A binder for this site must cover exposed leucine side chains while also satisfying the polar groups and charges around them, which lose their water when a partner arrives. The target is an ImmA/IrrE family metallo-endopeptidase from an unclassified Curtobacterium, possibly one domain of it, and the binder is a three-helix miniprotein of 79 residues. All structures and binding verdicts here come from computation, not experiment.

Target sequence: MKDLIALAASYGVRIVYCHIDDANGFYDVEDSAVKVDISLTPDEKRSVIAHELGHVHHGHTCGGVHNSRIERQARAYAAYLLVHPIDYAAAERVSADAFHIAEELGVTVELIDDYRAMCIQRLGERTYGRSPRGHLTNDLARALS

Starting binder: SLNERRRRTLRSLFAQIERAKTLREALSAGAFAMVVLSQLEASPGGVEDAFGPEVLRNIARTANTVQRLKREEARAASQ

The predicted pose of the binder on its target:
């Protein structure tokens, strides 16, 4: 959780817990805040915050109404941030049950489903190229692989 | 400034990686570090002056930590 708060701050965004009737969370552009339903579990809070930071990252500003492409981008961002292929593979070796993997990785089952649908499809993609705009980031990616 | 906040956050994440007790902890902090570093590289002046070399040193430390943790967990798994 501390790392998600620090990441939000790197976008100039605060995390605010409040009661929300019709959503788990949303990005309030005018308040520069990701607002999260206070009744969520810790794993749900982590997953919702990462999802909303996906909207912040991609510059989505449509007042909570998003098309399927925009939602896929936010889901992919959260899955990439919170689920790592090495950790997923280790958890899956113990049990392929999505509830087990979600519990082991401290995320929601929905986020594990997103990882399966999106990040497995992207196994052949380069997330960070060798281009000048990503040189140090590419070096870090290699250090982490 | 936003970039100074990002630099402080990235330094903290590198420290978390170095202190990690498990591969999972190191890779988790690493994913956050990837995002913050990409923000800095995309931002004018984000990695200028002495900060670029500082990042390179921390990337080398990260590589060493990840490799060590991989060896430790592979050894534990063979028991």
């Amino acid at each position: 959780m501390k790392d998600l708060i620090a990441l939000a701050a790197s976008y100039g965004v605060r995390i605010v817990y409040c009661h929300i009737d019709d959503a788990n969370g949303f990005y309030d552009v005018e308040d520069s805040a990701v607002k999260v339903d206070i009744s969520l579990t810790p794993d749900e809070k982590r997953s919702v915050i990462a999802h909303e930071l996906g909207h912040v990252h991609h510059g989505h500003t449509c007042g909570g109404v998003h098309n399927s492409r925009i939602e896929r981008q936010a889901r992919a961002y959260a899955a990439y941030l919170l689920v790592h292929p090495i950790d997923y593979a280790a958890a899956e070796r113990v049990s392929a049950d999505a509830f087990h993997i979600a519990e082991e990785l401290g995320v929601t089952v929905e986020l594990i489903d997103d990882y399966r649908a999106m990040c497995i499809q992207r196994l052949g993609e380069r997330t960070y190229g060798r281009s000048p705009r990503g040189h140090l980031t590419n070096d870090l990616a290699r250090a982490l692989s | 400034s936003l970039n100074e906040r990002r630099r402080r956050t990235l330094r903290s994440l590198f420290a978390q990686i170095e202190r990690a007790k498990t591969l999972r902890e190191a890779l988790s902090a690493g994913a956050f570090a990837m995002v913050v570093l990409s923000q800095l590289e995309a931002s004018p002046g984000g990695v200028e002056d002495a900060f670029g070399p500082e990042v390179l040193r921390n990337i080398a430390r990260t590589a060493n930590t990840v490799q060590r943790l991989k060896r430790e967990e592979a050894r534990a798994a063979s028991q």

Each mutant is built on, and compared with, the working design, meaning the best so far. Swaps come in pairs, so assigning an effect to either one is an inference.

The mutant p.Leu27Arg/p.Ala33Val ranks far worse. In the binder's second helix, Leu27 lies against target His84, Ile86 and Leu144, while Ala33 grazes target Leu140. The mutant cannot be placed reliably, but a charge on this largely nonpolar patch is a plausible liability.

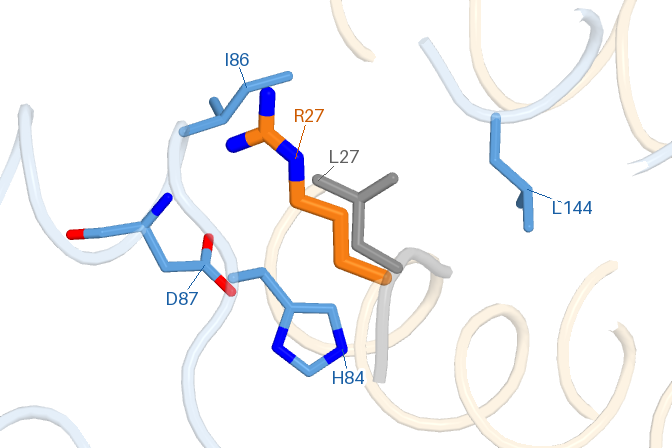
The p.Leu27Arg swap, laid onto the earlier pose near target His84, Ile86 and Leu144, with the old side chain gray, the new one orange and target residues blue. In every panel, a dashed line is a polar contact in that particular model; the text follows the consensus of the predictions, so the two can differ.

With p.Phe32Leu/p.Val66Ala, predicted binding is much weaker. Binder Phe32 spans target Asp3, Leu4, Leu7 and Leu81, whereas Val66, in the third helix, only brushes target Ala143 and Leu144. No dependable pose emerges; leucine may be too small to replace the ring.

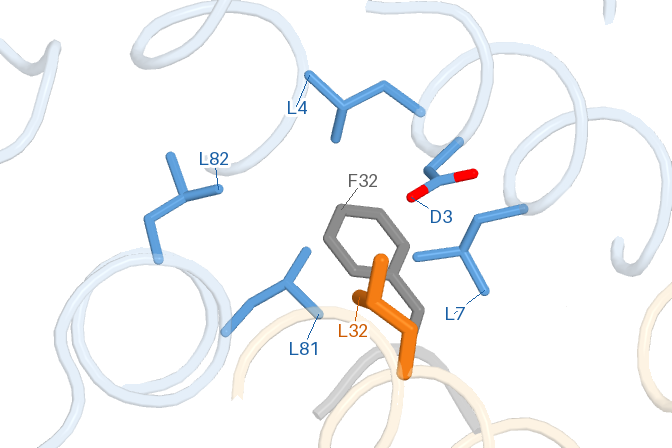
The p.Phe32Leu swap, laid onto the earlier pose beside target Leu4, Leu7 and Leu81.

The calculation strongly disfavors p.Arg24Asn/p.Gly30Met. Binder Asn24 still touches target Asp87 but cannot make arginine's salt bridge. Met30 reaches target Ala143 and Leu144 while packing is lost elsewhere, suggesting that its bulk unsettles the second helix.

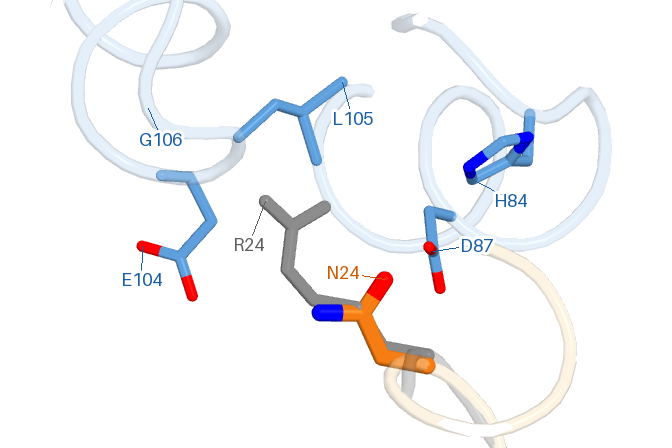
The p.Arg24Asn swap near target Asp87, Glu104 and Leu105.

Predicted affinity decreases sharply with p.Arg24Ile/p.Val66Tyr. Binder Ile24 has no lasting contact, and although Tyr66 hydrogen-bonds to the backbone of target Leu144, the pose shifts. Either the lost charge or the added ring could be responsible.

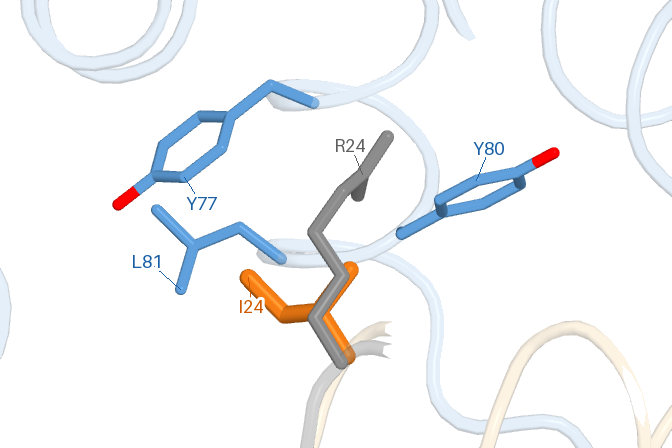
The p.Arg24Ile swap, with the old binder laid onto the new pose, and target Tyr77, Tyr80 and Leu81.

The pair p.Ser28Ala/p.Val55Leu is predicted to impair binding greatly. Binder position 28 gives up a faint touch on target His84, and Leu55 only skims target Leu136, where valine sat snugly. These small changes do not explain so large a drop.

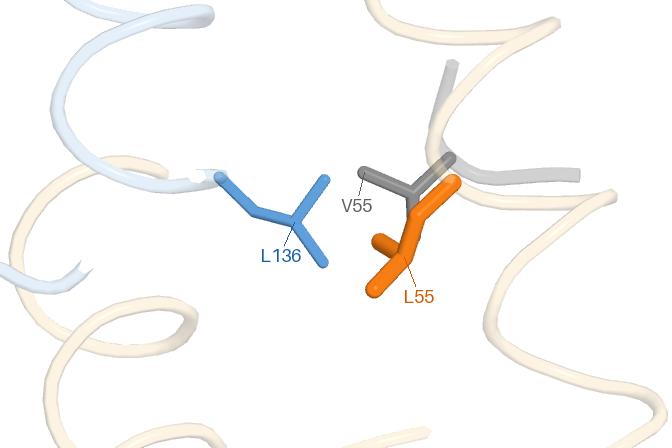
The p.Val55Leu swap beside target Leu136.

The mutant p.Glu41Lys/p.Leu56Phe ranks worse. Binder Glu41 hydrogen-bonds to the backbone of target His135, Leu136 and Thr137, at the start of a helix, where exposed amide groups typically welcome a carboxylate. Lysine cannot accept such bonds and disengages. Binder Phe56 keeps leucine's contact with target Leu136.

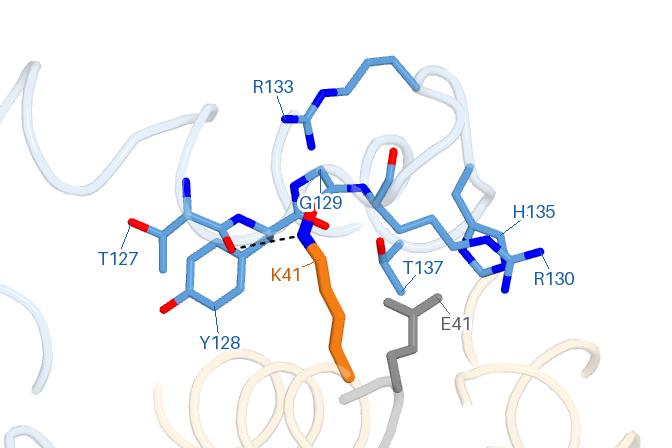
The p.Glu41Lys swap near target Arg133, His135 and Thr137.

For p.Leu27Phe/p.Val35Asn, predicted affinity increases. Binder Phe27 covers target His84, Ile86 and Leu144 with a broader face, though the backbone hydrogen bond to His84 goes. Binder Asn35 retains valine's contact with target Leu7 and adds a hydrogen bond to target Tyr77. Either gain may offset the accompanying loss of binder Arg24's salt bridge. This becomes the working design.

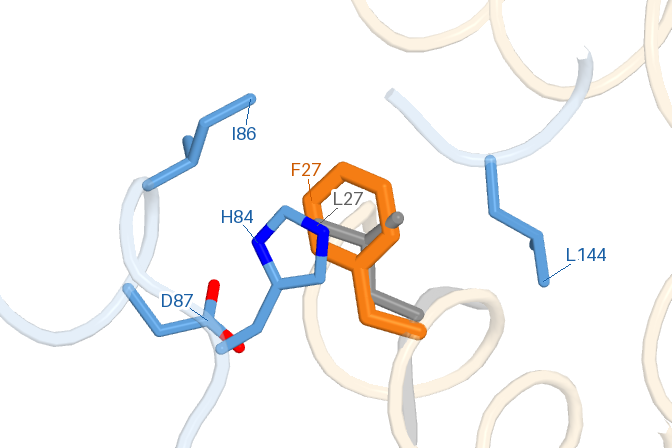
The p.Leu27Phe swap beside target His84, Ile86 and Leu144.

Predicted binding is far weaker for p.Val66Phe/p.Lys70Ile, and its pose is uncertain. Isoleucine's side chain cannot reproduce the hydrogen bond from binder Lys70 to the backbone of target Ser145, and a ring at binder position 66 may crowd the neighboring target residues.

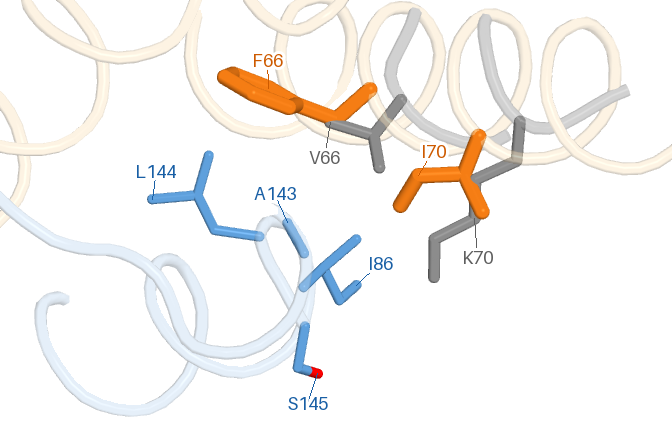
The p.Val66Phe/p.Lys70Ile swaps, laid onto the earlier pose near target Ala143, Leu144 and Ser145.

The calculation favors p.Gln16Asp/p.Leu56Lys. In the binder's first helix, position 16 trades a hydrogen bond to target Asp3 for a like charge beside it, normally a penalty. Binder Lys56 still rests on target Leu136, presumably through its hydrocarbon stem. The contacts do not account for the gain, but both swaps enter the working design.

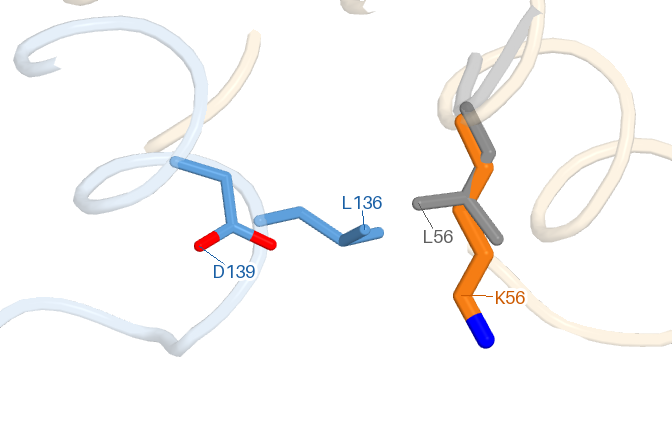
The p.Leu56Lys swap beside target Leu136 and Asp139.

The pair p.Phe27Trp/p.Glu41Gln is predicted to impair binding. Binder Trp27 keeps the old contacts, reaches target Asp87 and hydrogen-bonds to the backbone of target Leu144. Binder Gln41, however, is neutral and loses the bond to the backbone of target His135, which may outweigh those additions.

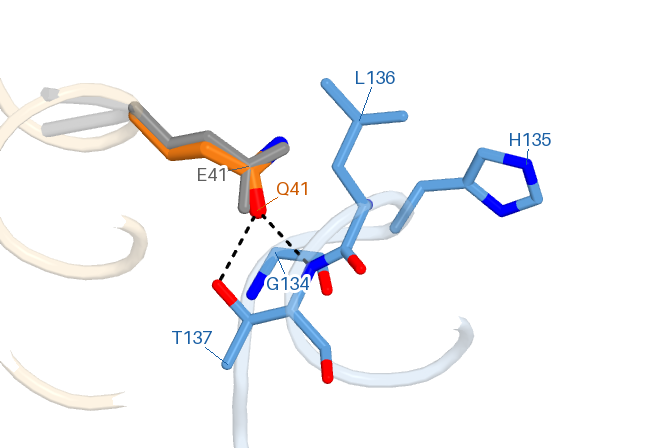
The p.Glu41Gln swap beside target Gly134, His135, Leu136 and Thr137.

The mutant p.Gln39Trp/p.Glu41Asp ranks much worse. Binder Trp39 exchanges a hydrogen bond to target Ser10 for bonds to target Tyr11 and His57. Binder Asp41 still bonds to target Thr137 but loses the backbone network, suggesting that this position needs reach as well as charge.

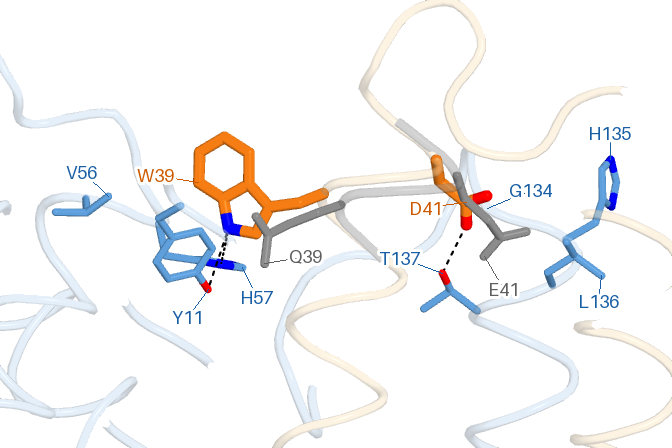
The p.Gln39Trp/p.Glu41Asp swaps near target Tyr11, His57, Gly134 and Thr137.

Predicted affinity decreases with p.Arg24Thr/p.Phe27Asp. In the working design, binder Arg24 lies along target Asp87 and Leu105 and bonds to the backbone of target Glu104; threonine holds none of these. Binder Asp27 only grazes target Leu144, and the pose shifts, as might follow from leaving a nonpolar patch uncovered.

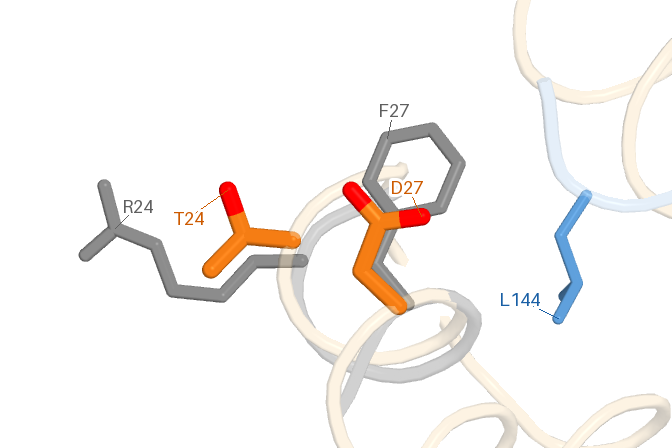
The p.Arg24Thr/p.Phe27Asp swaps near target Leu144, with the old binder laid onto the new pose.

The pair p.Glu41Arg/p.Lys70Glu is heavily disfavored by the calculation. There is no trustworthy pose to inspect, but both charge reversals remove partners for the target's backbone: an acceptor near His135 and a donor at Ser145.

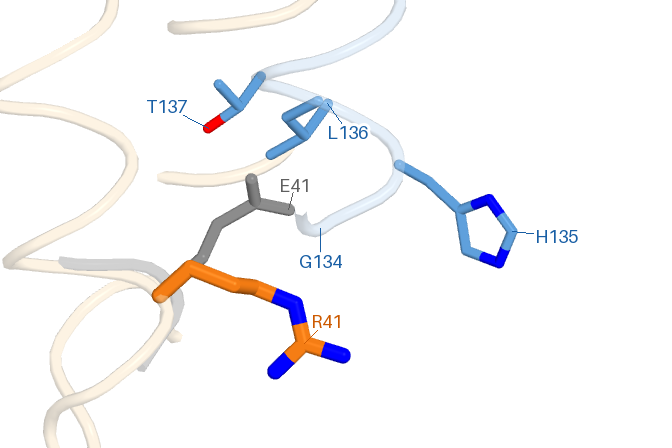
The p.Glu41Arg swap, laid onto the earlier pose beside target His135, Leu136 and Thr137.

With p.Leu2Val/p.Phe14His, predicted binding is far weaker. These first-helix binder positions had touched target Ser10 and Leu140, respectively. Neither replacement keeps a stable contact, and the binder docks differently, perhaps because the smaller or more polar side chains no longer brace that helix.

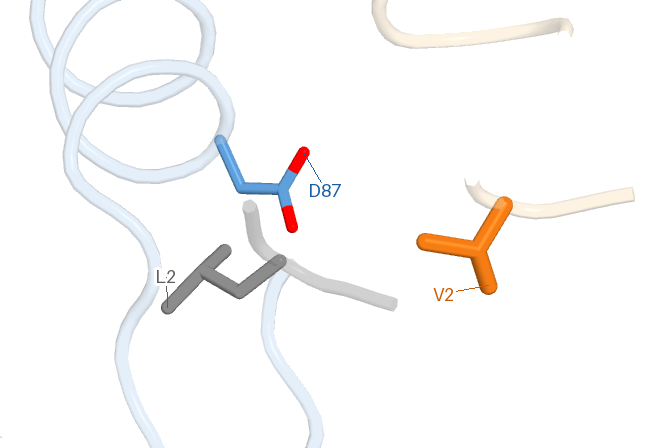
The p.Leu2Val swap, with the old binder laid onto the new pose, and target Asp87.

The mutant p.Met34Gln/p.Lys56Arg ranks far worse. Binder Met34 nestles among target Leu140, Ala141 and Leu144, while glutamine loses Ala141 and brings an amide to a nonpolar surface, probably at a desolvation cost. Binder Arg56 scarcely reaches target Leu136, and the pose moves.

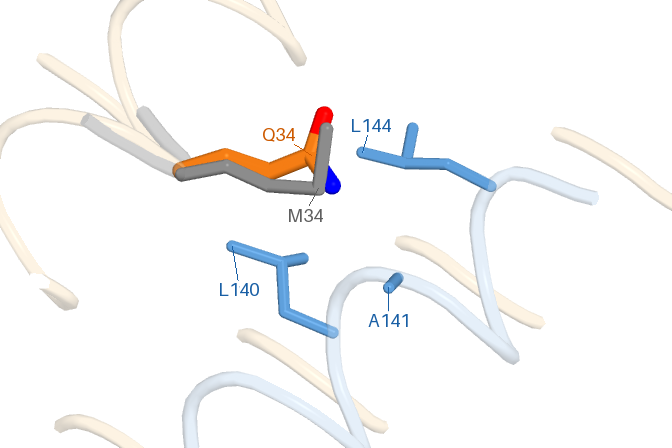
The p.Met34Gln swap near target Leu140, Ala141 and Leu144, with the old binder laid onto the new pose.

Predicted affinity falls steeply with p.Phe27Tyr/p.Phe32Ser. Binder Ser32 abandons the target patch of Leu4, Leu7 and Leu81, and Tyr27 retains only a glancing contact with target Leu144. Together with the earlier leucine swap, this suggests that binder position 32 needs a large nonpolar face.

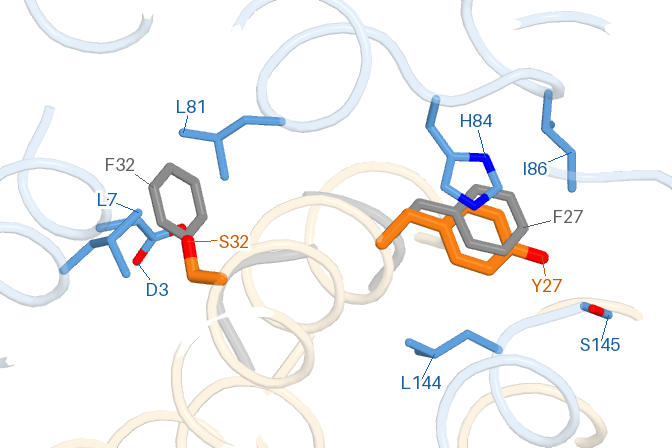
The p.Phe27Tyr/p.Phe32Ser swaps near target Leu7, Leu81, His84, Ile86 and Leu144.

The calculation disfavors p.Leu2Met/p.Asn35Met. Binder Met2 preserves the contact with target Ser10. Binder Met35 extends to target Tyr80 and Leu81 but forfeits the hydrogen bond to target Tyr77, so that polar link may be worth more than extra packing.

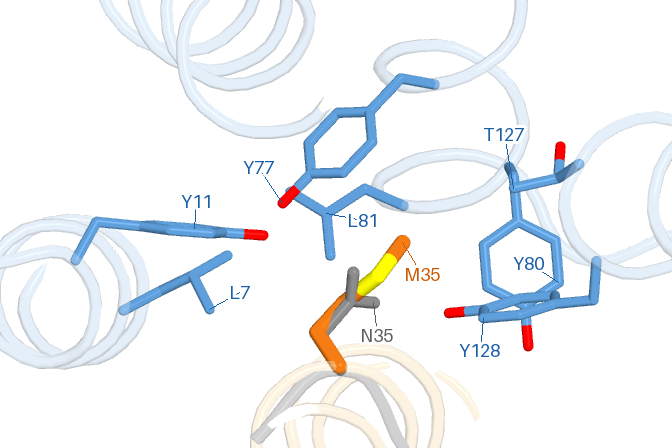
The p.Asn35Met swap among target Leu7, Tyr77, Tyr80 and Leu81.

The pair p.Arg6Glu/p.Asn35Tyr is predicted to impair binding severely. Binder Glu6 lacks arginine's hydrogen bond to the backbone of target Ser10, and Tyr35 leaves target Leu7 and Tyr77 for Ala76 as the pose shifts. The ring may be too bulky for asparagine's place.

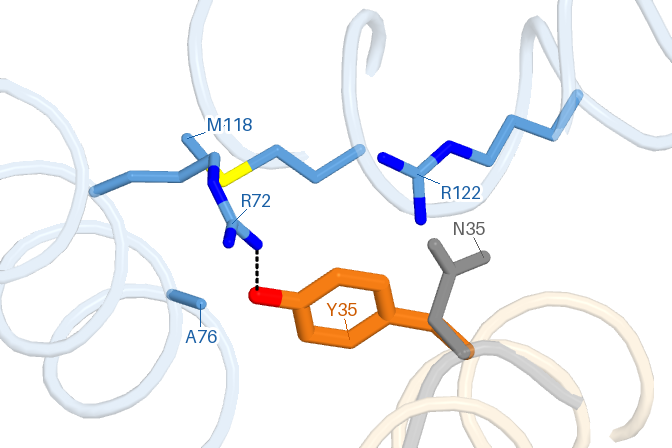
The p.Asn35Tyr swap near target Arg72 and Ala76, with the old binder laid onto the new pose.

The best design overall carries p.Gln16Asp/p.Leu27Phe/p.Val35Asn/p.Leu56Lys. It ranks far better than the start, and its interface is predicted with confidence.

Final binder: SLNERRRRTLRSLFADIERAKTLREAFSAGAFAMNVLSQLEASPGGVEDAFGPEVKRNIARTANTVQRLKREEARAASQ

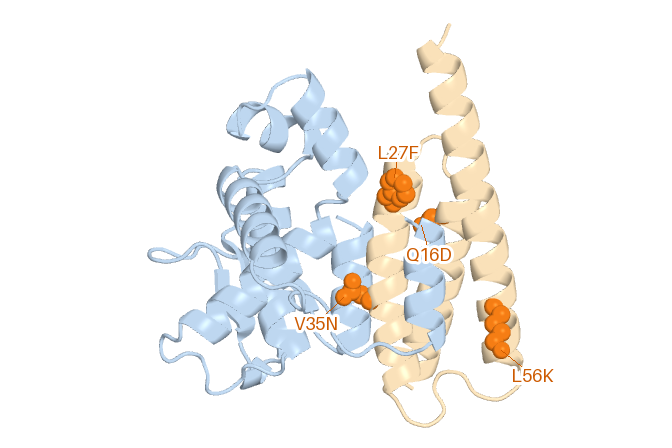
The final complex, with the target pale blue, the binder pale orange and the side chains that differ from the start as orange spheres.

The predictions favor a binder whose second helix carries the interface with well-fitted nonpolar side chains: Phe27 on target His84, Ile86 and Leu144, Phe32 on target Leu4, Leu7 and Leu81, and Met34 on target Leu140, Ala141 and Leu144. The third helix helps cover target Leu136, with Val55 and the stem of Lys56.

Around this core they favor polar groups of suitable reach: binder Glu41 at the backbone of target His135 to Thr137, Asn35 at target Tyr77, and long basic side chains at binder positions 6, 24 and 70, near target Ser10, Glu104 and Ser145, respectively. With the caution that no swap is tested alone, they argue against charge at binder position 27, a smaller residue at 32, a polar one at 34, rings at 35 or 66, and any shortening, neutralization or charge reversal at 41. Extra contacts do not by themselves bring stronger predicted binding, particularly when established hydrogen bonds are lost along the way.